Engineer: What surface of the target does the binder cover?

Analyst: The target is a DNA-packaging protein from Streptomyces, possibly just one domain of it. A 67-residue minibinder lies across a patch of helices, strands and loops that mixes hydrophobic and charged side chains. All structures and binding outcomes here are computer predictions, not measurements.

Engineer: The target sequence is: MQQPRPQEGGVWQWPWITDHRISAARFRGIDLARIVVAADPAGGESAVGDETGIVAVARDRAGHLYVLDDRSGNRGADAWGREACLLAIELRADAITVESNYGGDMSKQVLRQAWQELQREQRTEGLPMPAVLSVTAKHGKRLRAEPIAQLYEQGRVHHVGAWPELEQQMVTWVAGMDSPDRMDAAVHGLTQLAVAGSSGTGGTPYQDGRLSGCR

The starting binder is: RTDEEFERREADLIAQRESYERRLAAAGASPDRSAENEAYEERLYERIPSLQRRLLALYAVRRQQRR

Folding the sequences together gives this model.
């Protein structure tokens, strides 16, 4: 039985993910600078189901990036906001990011409404609502994905544990395919964190505390 | 929460995950490819991510409390 190959022209290779994966125990010791939940809820209908990408990512003070959870799934308009908020609560995320090209104002309203519902249910654990930020870069997804995939190749991105559905989307995606929702969410979240780290290379502390898109 | 409660919860979650990981490795090494053994492996695969999510949530709370 042959392992699915990264395709000719594919953006990710399996070793870029598997060689740099870390355990939860090792992640415990990492001094984190920022945690973000990235959601891609808008009308990106897949071939069959309406999958919403929801991926938690983090950046440490040395500029390395981490994938913490893939909470993506087939969710209705009401459910994706709640799930993104719950993940942000669980991980104490600093922000939730959404892509502005897909109805950013409406996505903010969905998130705000979900947060209010969780408050009424007494499930926000006393936390303030995370900042809701829109990602405004509008180049093609392949263009934005390639810089992130290069960070994986360089060993700068670490999946904490295995996230098979997300990882399969990454390694099987090539130019011209439908854009996978889990991969898009990860790329947006990692891009948000990577931009803040552009002034630091290896070992350089996080420079200003907050990403521009998060405040 | 106290440091003792955190350490106890962490140790319990780690022990559970390691137990599932060992069982999964043993099941994967087995030549038994029956549907029953494959279903067992799949249940183990589902448990490991759930335990990791709980560990990461515990660490997030700890980071917030320790600042």
């Amino acid at each position: 039985m042959q392992q699915p190959r990264p395709q000719e022209g594919g953006v990710w290779q399996w070793p870029w993910i598997t060689d740099h994966r870390i355990s939860a125990a090792r992640f415990r010791g990492i001094d984190l600078a920022r945690i973000v939940v990235a959601a891609d809820p808008a009308g990106g209908e897949s071939a069959v189901g309406d999958e919403t990408g929801i991926v938690a990512v983090a950046r440490d003070r040395a500029g390395h990036l981490y994938v913490l959870d893939d909470r993506s799934g087939n969710r209705g308009a009401d459910a994706w906001g709640r799930e993104a908020c719950l993940l942000a609560i669980e991980l104490r995320a600093d922000a939730i990011t959404v892509e502005s090209n897909y109805g950013g104002d409406m996505s903010k309203q969905v998130l705000r409404q979900a947060w209010q519902e969780l408050q009424r249910e007494q499930r926000t654990e006393g936390l303030p609502m995370p900042a809701v930020l829109s990602v405004t870069a509008k180049h093609g997804k392949r263009l934005r994905a390639e810089p992130i995939a290069q960070l994986y190749e360089q060993g700068r991105v670490h999946h904490v544990g295995a996230w098979p559905e997300l990882e399969q989307q990454m390694v099987t995606w090539v130019a011209g395919m439908d854009s996978p929702d889990r991969m898009d969410a990860a790329v947006h979240g990692l891009t948000q964190l990577a931009v803040a780290g552009s002034s630091g290379t290896g070992g350089t502390p996080y420079q200003d505390g907050r990403l521009s898109g998060c405040r | 929460r106290t440091d003792e409660e955190f350490e106890r919860r962490e140790a319990d979650l780690i022990a559970q995950r390691e137990s599932y990981e060992r069982r999964l490795a043993a099941a994967g090494a087995s030549p038994d490819r029956s549907a029953e053994n494959e279903a067992y492996e799949e249940r183990l695969y589902e448990r490991i991510p759930s335990l990791q999510r709980r560990l990461l949530a515990l660490y997030a709370v700890r980071r917030q409390q320790r600042r």

In the binder's second helix, Tyr59 rests against target Ala24 and Arg28. What does Tyr59→Ala do?

Analyst: The variant is predicted to bind far more weakly than the start, so Tyr59 stays. No reliable pose emerges, but alanine probably leaves empty a space that the ring fills.

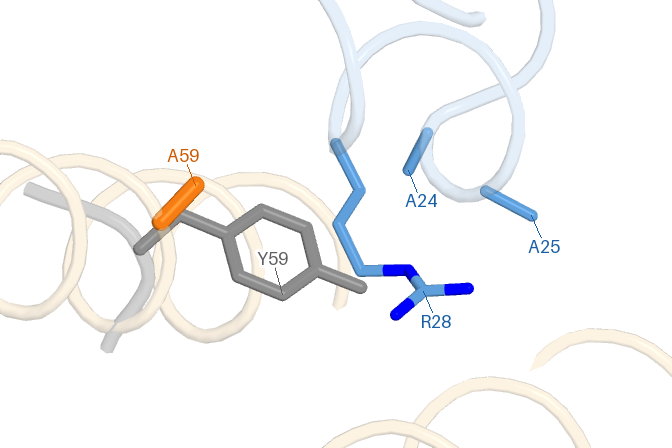
Tyr59→Ala, with the old side chain in gray, the new one in orange, and target Ala24, Ala25 and Arg28 in blue. The close-ups each come from a single predicted structure, whose polar contacts are dashed; the text counts only contacts that most of the models share.

Engineer: And Arg1→Met, at the binder's N-terminus, where arginine has no lasting contact with the target?

Analyst: Predicted binding is tighter, making this the best design so far. Methionine finds no steady partner either, so the contacts don't explain the gain.

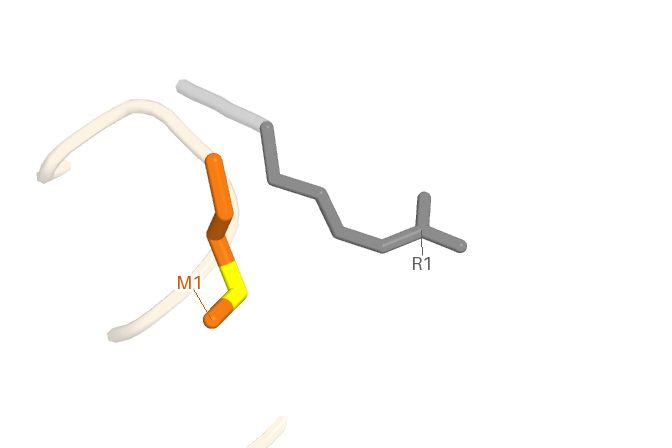
Arg1→Met, with no target residue near enough to draw.

Engineer: Binder Ala60, in the second helix, sits against target Leu91 and Arg92. What about Ala60→Phe?

Analyst: It is predicted to bind far more weakly, and alanine is kept. The binder can't be placed with confidence, which suggests that a spot suited to a methyl group has no room for a ring.

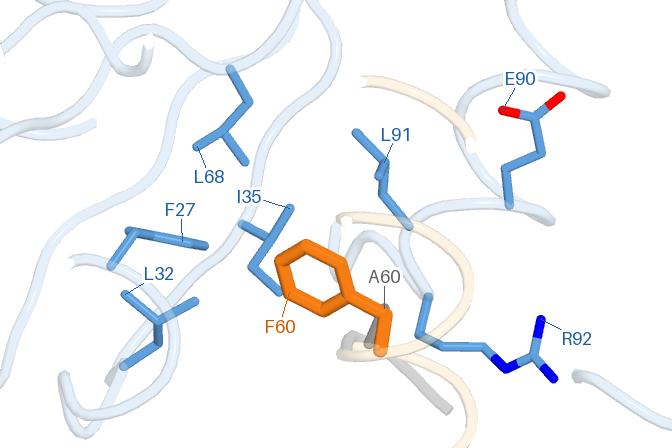
Ala60→Phe among target residues including Phe27, Leu32, Leu91 and Arg92.

Engineer: Tyr40, earlier in that helix, makes no consistent target contact. How does Tyr40→Arg fare?

Analyst: Predicted binding is about the same, so Tyr40 remains. Arginine doesn't engage the target either, probably because the position is too distant.

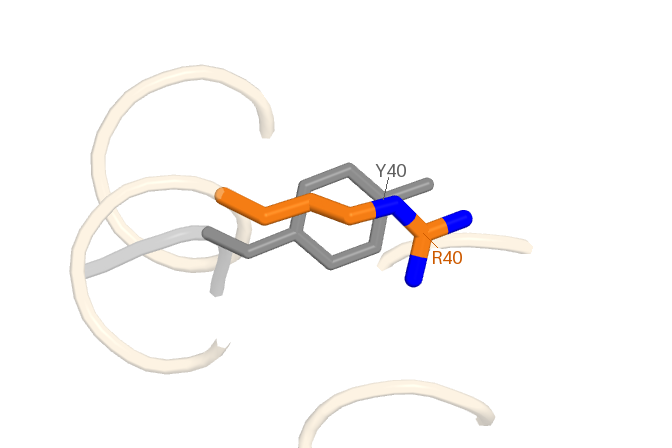
Tyr40→Arg, with no target residue close by.

Engineer: In the binder's first helix, Arg17 only grazes target Ala24. What happens with Arg17→Ile?

Analyst: This variant is predicted to bind more tightly and becomes the best design so far. Ile17 settles against target Ala25, as do binder Ile14 and Glu18, while binder Glu21 gains a hydrogen bond to target Ser23. In exchange, binder Phe6 leaves target Arg28, binder Leu56 leaves target Ala24, and binder Arg53 loses its hydrogen bond to the backbone of target Asp70. A compact hydrophobic side chain likely suits this alanine surface better than a long, charged one.

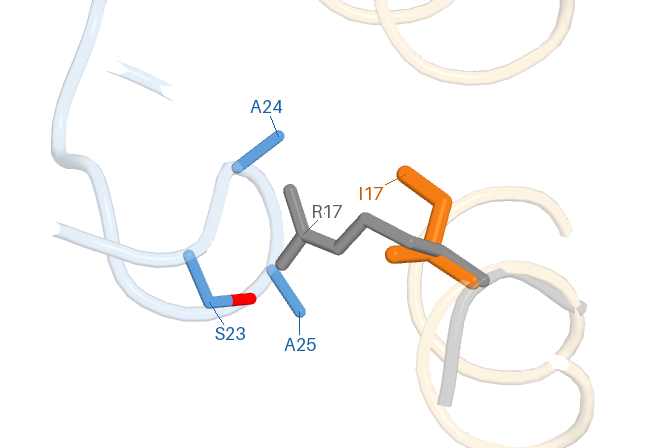
Arg17→Ile near target Ser23, Ala24 and Ala25, with the old binder laid onto the new pose.

Engineer: Gly28, also in the binder's first helix, has no steady target partner. What about Gly28→Glu?

Analyst: Expected binding hardly changes, and glycine stays. Glutamate also remains clear of the target. Elsewhere, binder Tyr45 loses its packing against target Ala162, apparently at little cost.

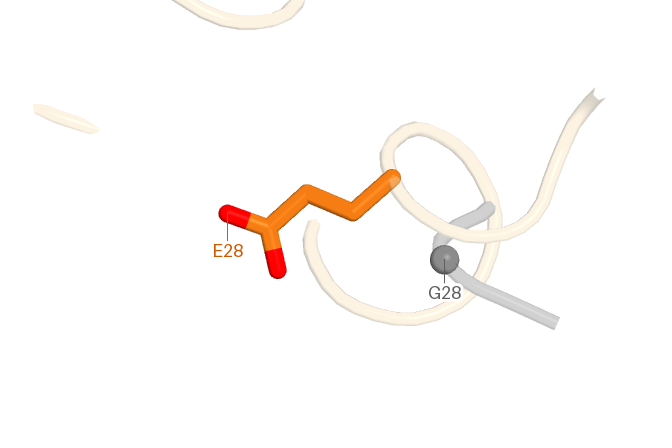
Gly28→Glu, with no target residue within drawing range.

Engineer: Glu10, in the same helix, forms a salt bridge with target Arg28. What does Glu10→Lys do?

Analyst: It is predicted to bind about as tightly, and isn't carried forward. Lysine holds no steady contact, so the bridge seems to contribute little, as is common for ion pairs exposed to water.

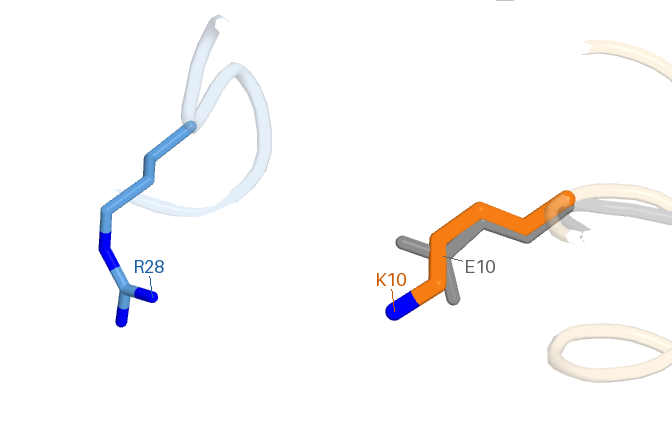
Glu10→Lys and target Arg28.

Engineer: At the binder's C-terminus, Arg67 just brushes target Ala33. How does Arg67→Gln compare?

Analyst: The two are about level in predicted binding, so arginine remains. Glutamine has no lasting contact, and packing is lost between binder Tyr45 and target Ala162, and between binder Gln64 and target Arg92. None of these appears decisive here.

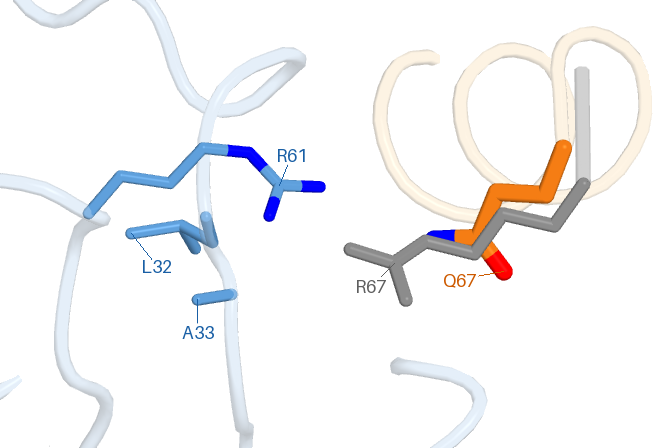
Arg67→Gln with target Leu32, Ala33 and Arg61.

Engineer: Pro49, in the binder's second helix, lies against target Trp163. What follows from Pro49→Gln?

Analyst: Tighter binding is predicted, and this is now the best design so far. Gln49 still lies against Trp163, and binder Tyr45 gains a hydrogen bond to the backbone of target Ala162. Replacing proline may relax the helix into a better fit along this target loop.

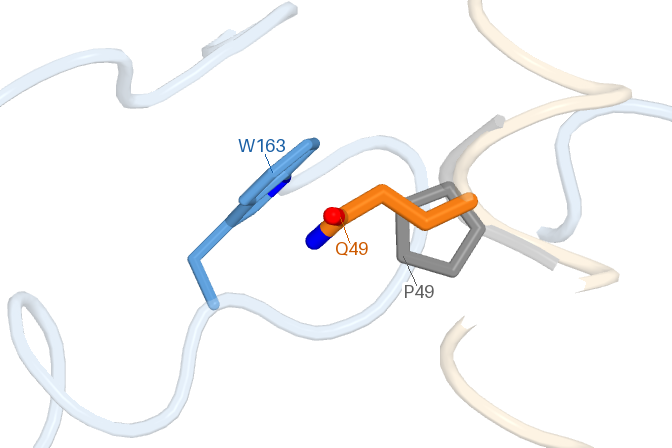
Pro49→Gln beside target Trp163.

Engineer: With that glutamine resting on target Trp163, what does Gln49→Phe do?

Analyst: The variant is predicted to bind more weakly, so Gln49 is kept. Phenylalanine also meets Trp163, but binder Tyr45 no longer packs against target Ala162 and Pro164. Proline, glutamine and phenylalanine all reach the tryptophan, so the difference may lie in how each lets the nearby helix sit.

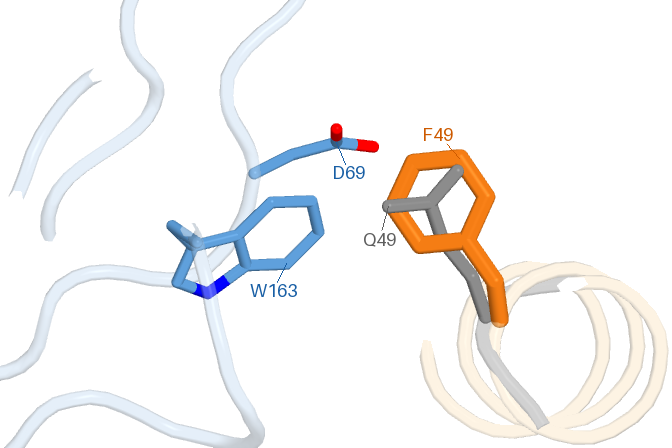
Gln49→Phe with target Asp69 and Trp163.

Engineer: Binder Glu21, in the first helix, hydrogen-bonds to target Ser23. What about Glu21→Tyr?

Analyst: Predicted binding is far weaker, and glutamate stays. The pose shifts, with tyrosine only skimming target Gly161 and Ala162. Binder Ile17 and Glu18 come off target Ala25, and binder Tyr45 loses its hydrogen bond to Ala162, though binder Phe6 and Tyr59 pick up target Arg28. The lost Ser23 bond and the added bulk may together unseat the first helix.

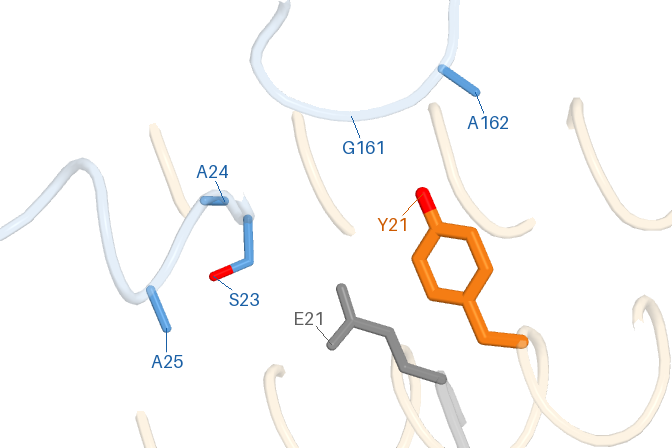
Glu21→Tyr with target Ser23, Ala24, Ala25, Gly161 and Ala162.

Engineer: Tyr45, in the binder's second helix, touches target Ala162 and Pro164 and hydrogen-bonds to the Ala162 backbone. How does Tyr45→Ile fare?

Analyst: There is little change in predicted binding, so Tyr45 is retained. Isoleucine keeps the Pro164 contact, while binder Gln49 takes over the bond to Ala162, which may compensate. Binder Ile17 also gains target Ala24, and binder Ile14 loses target Ala25.

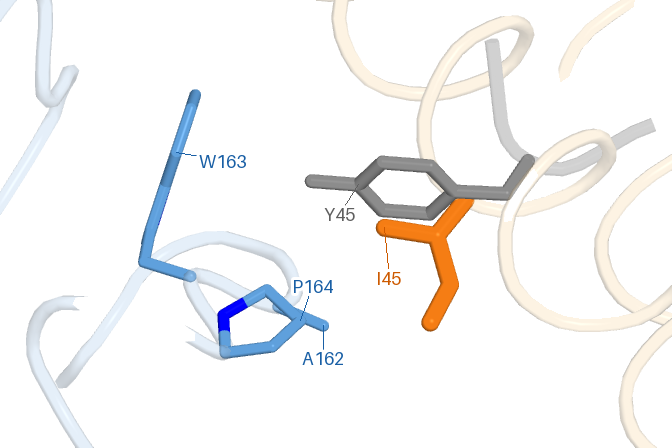
Tyr45→Ile beside target Ala162, Trp163 and Pro164.

Engineer: Further along that helix, Val61 makes glancing contact with target Arg92. And Val61→Ala?

Analyst: It is predicted to bind much as before, and valine stays. Alanine touches Arg92 just as lightly, suggesting a peripheral position.

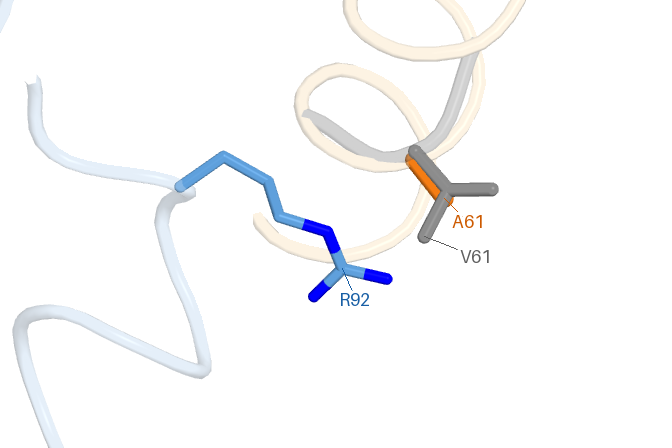
Val61→Ala near target Arg92.

Engineer: Arg66, at the end of that helix, leans on target Ile30. What does Arg66→Met change?

Analyst: Very little in modelled binding, so Arg66 remains. Methionine leans on Ile30 too, so the contact probably relies on a long side chain more than on charge.

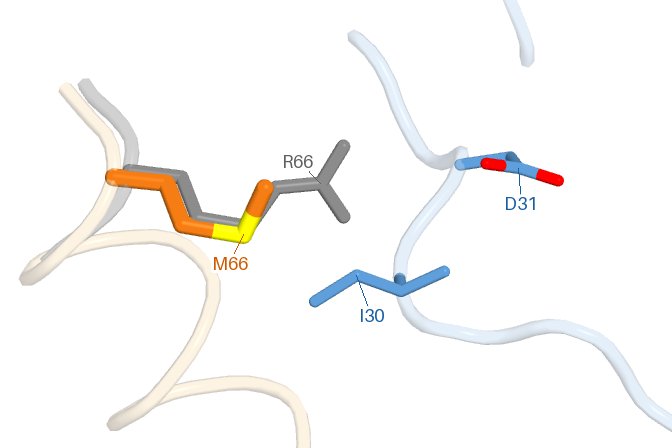
Arg66→Met with target Ile30 and Asp31.

Engineer: In the best design so far, the terminal Arg67 forms a salt bridge with target Asp94. What does Arg67→Gln do in this setting?

Analyst: Predicted binding again holds about level, and arginine is kept. Glutamine has no steady partner, so a salt bridge at this presumably mobile chain end seems to be worth little.

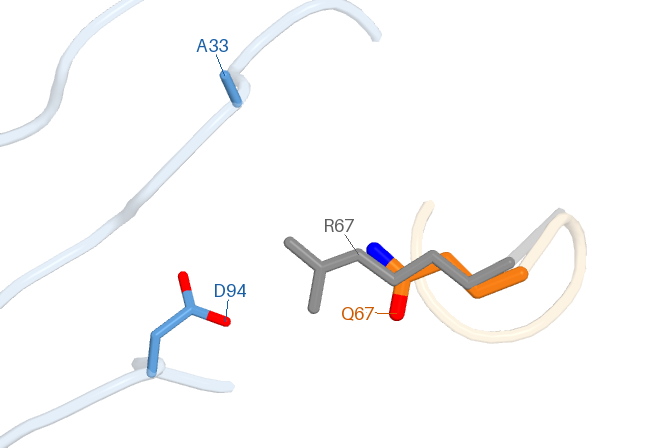
Arg67→Gln with target Ala33 and Asp94.

Engineer: Which design is best overall?

Analyst: The one carrying Arg1→Met/Arg17→Ile/Pro49→Gln. It is predicted to bind far more tightly than the start, with a confidently modelled interface. Its sequence is: MTDEEFERREADLIAQIESYERRLAAAGASPDRSAENEAYEERLYERIQSLQRRLLALYAVRRQQRR

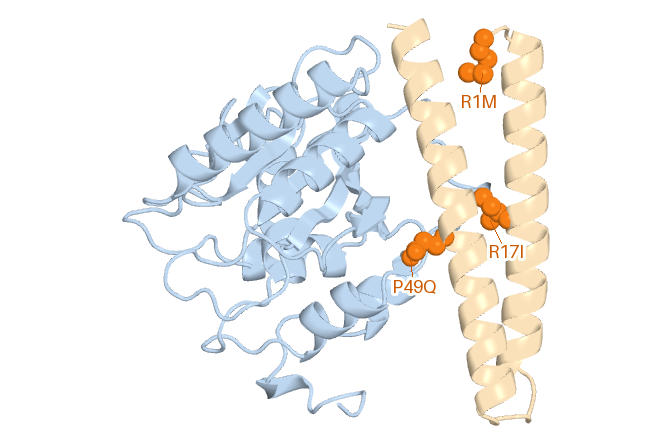
The whole final complex, with the target in pale blue, the binder in pale orange and the side chains that differ from the start as orange spheres.

Engineer: So what does this target want from a binder?

Analyst: On the binder's first helix, the predictions favor a compact hydrophobic residue such as Ile17 against target Ala25, with Glu21 hydrogen-bonding to target Ser23. On the second, they favor glutamine over proline or phenylalanine at 49, beside target Trp163. They also favor the large Tyr59, which ends up against target Gly29 and Ile30, and the small Ala60 against target Leu91 and Arg92.

Binder Gln52, Arg53, Leu56, Arg63 and Gln64 add packing and polar contacts, though no substitution tests them. Binder positions 45, 61 and 66 tolerate the alternatives tried, and the salt bridges from Glu10 and Arg67 each look dispensable. For predicted binding, the things to avoid are shrinking Tyr59 to alanine and placing bulky aromatic rings at binder positions 21, 49 or 60.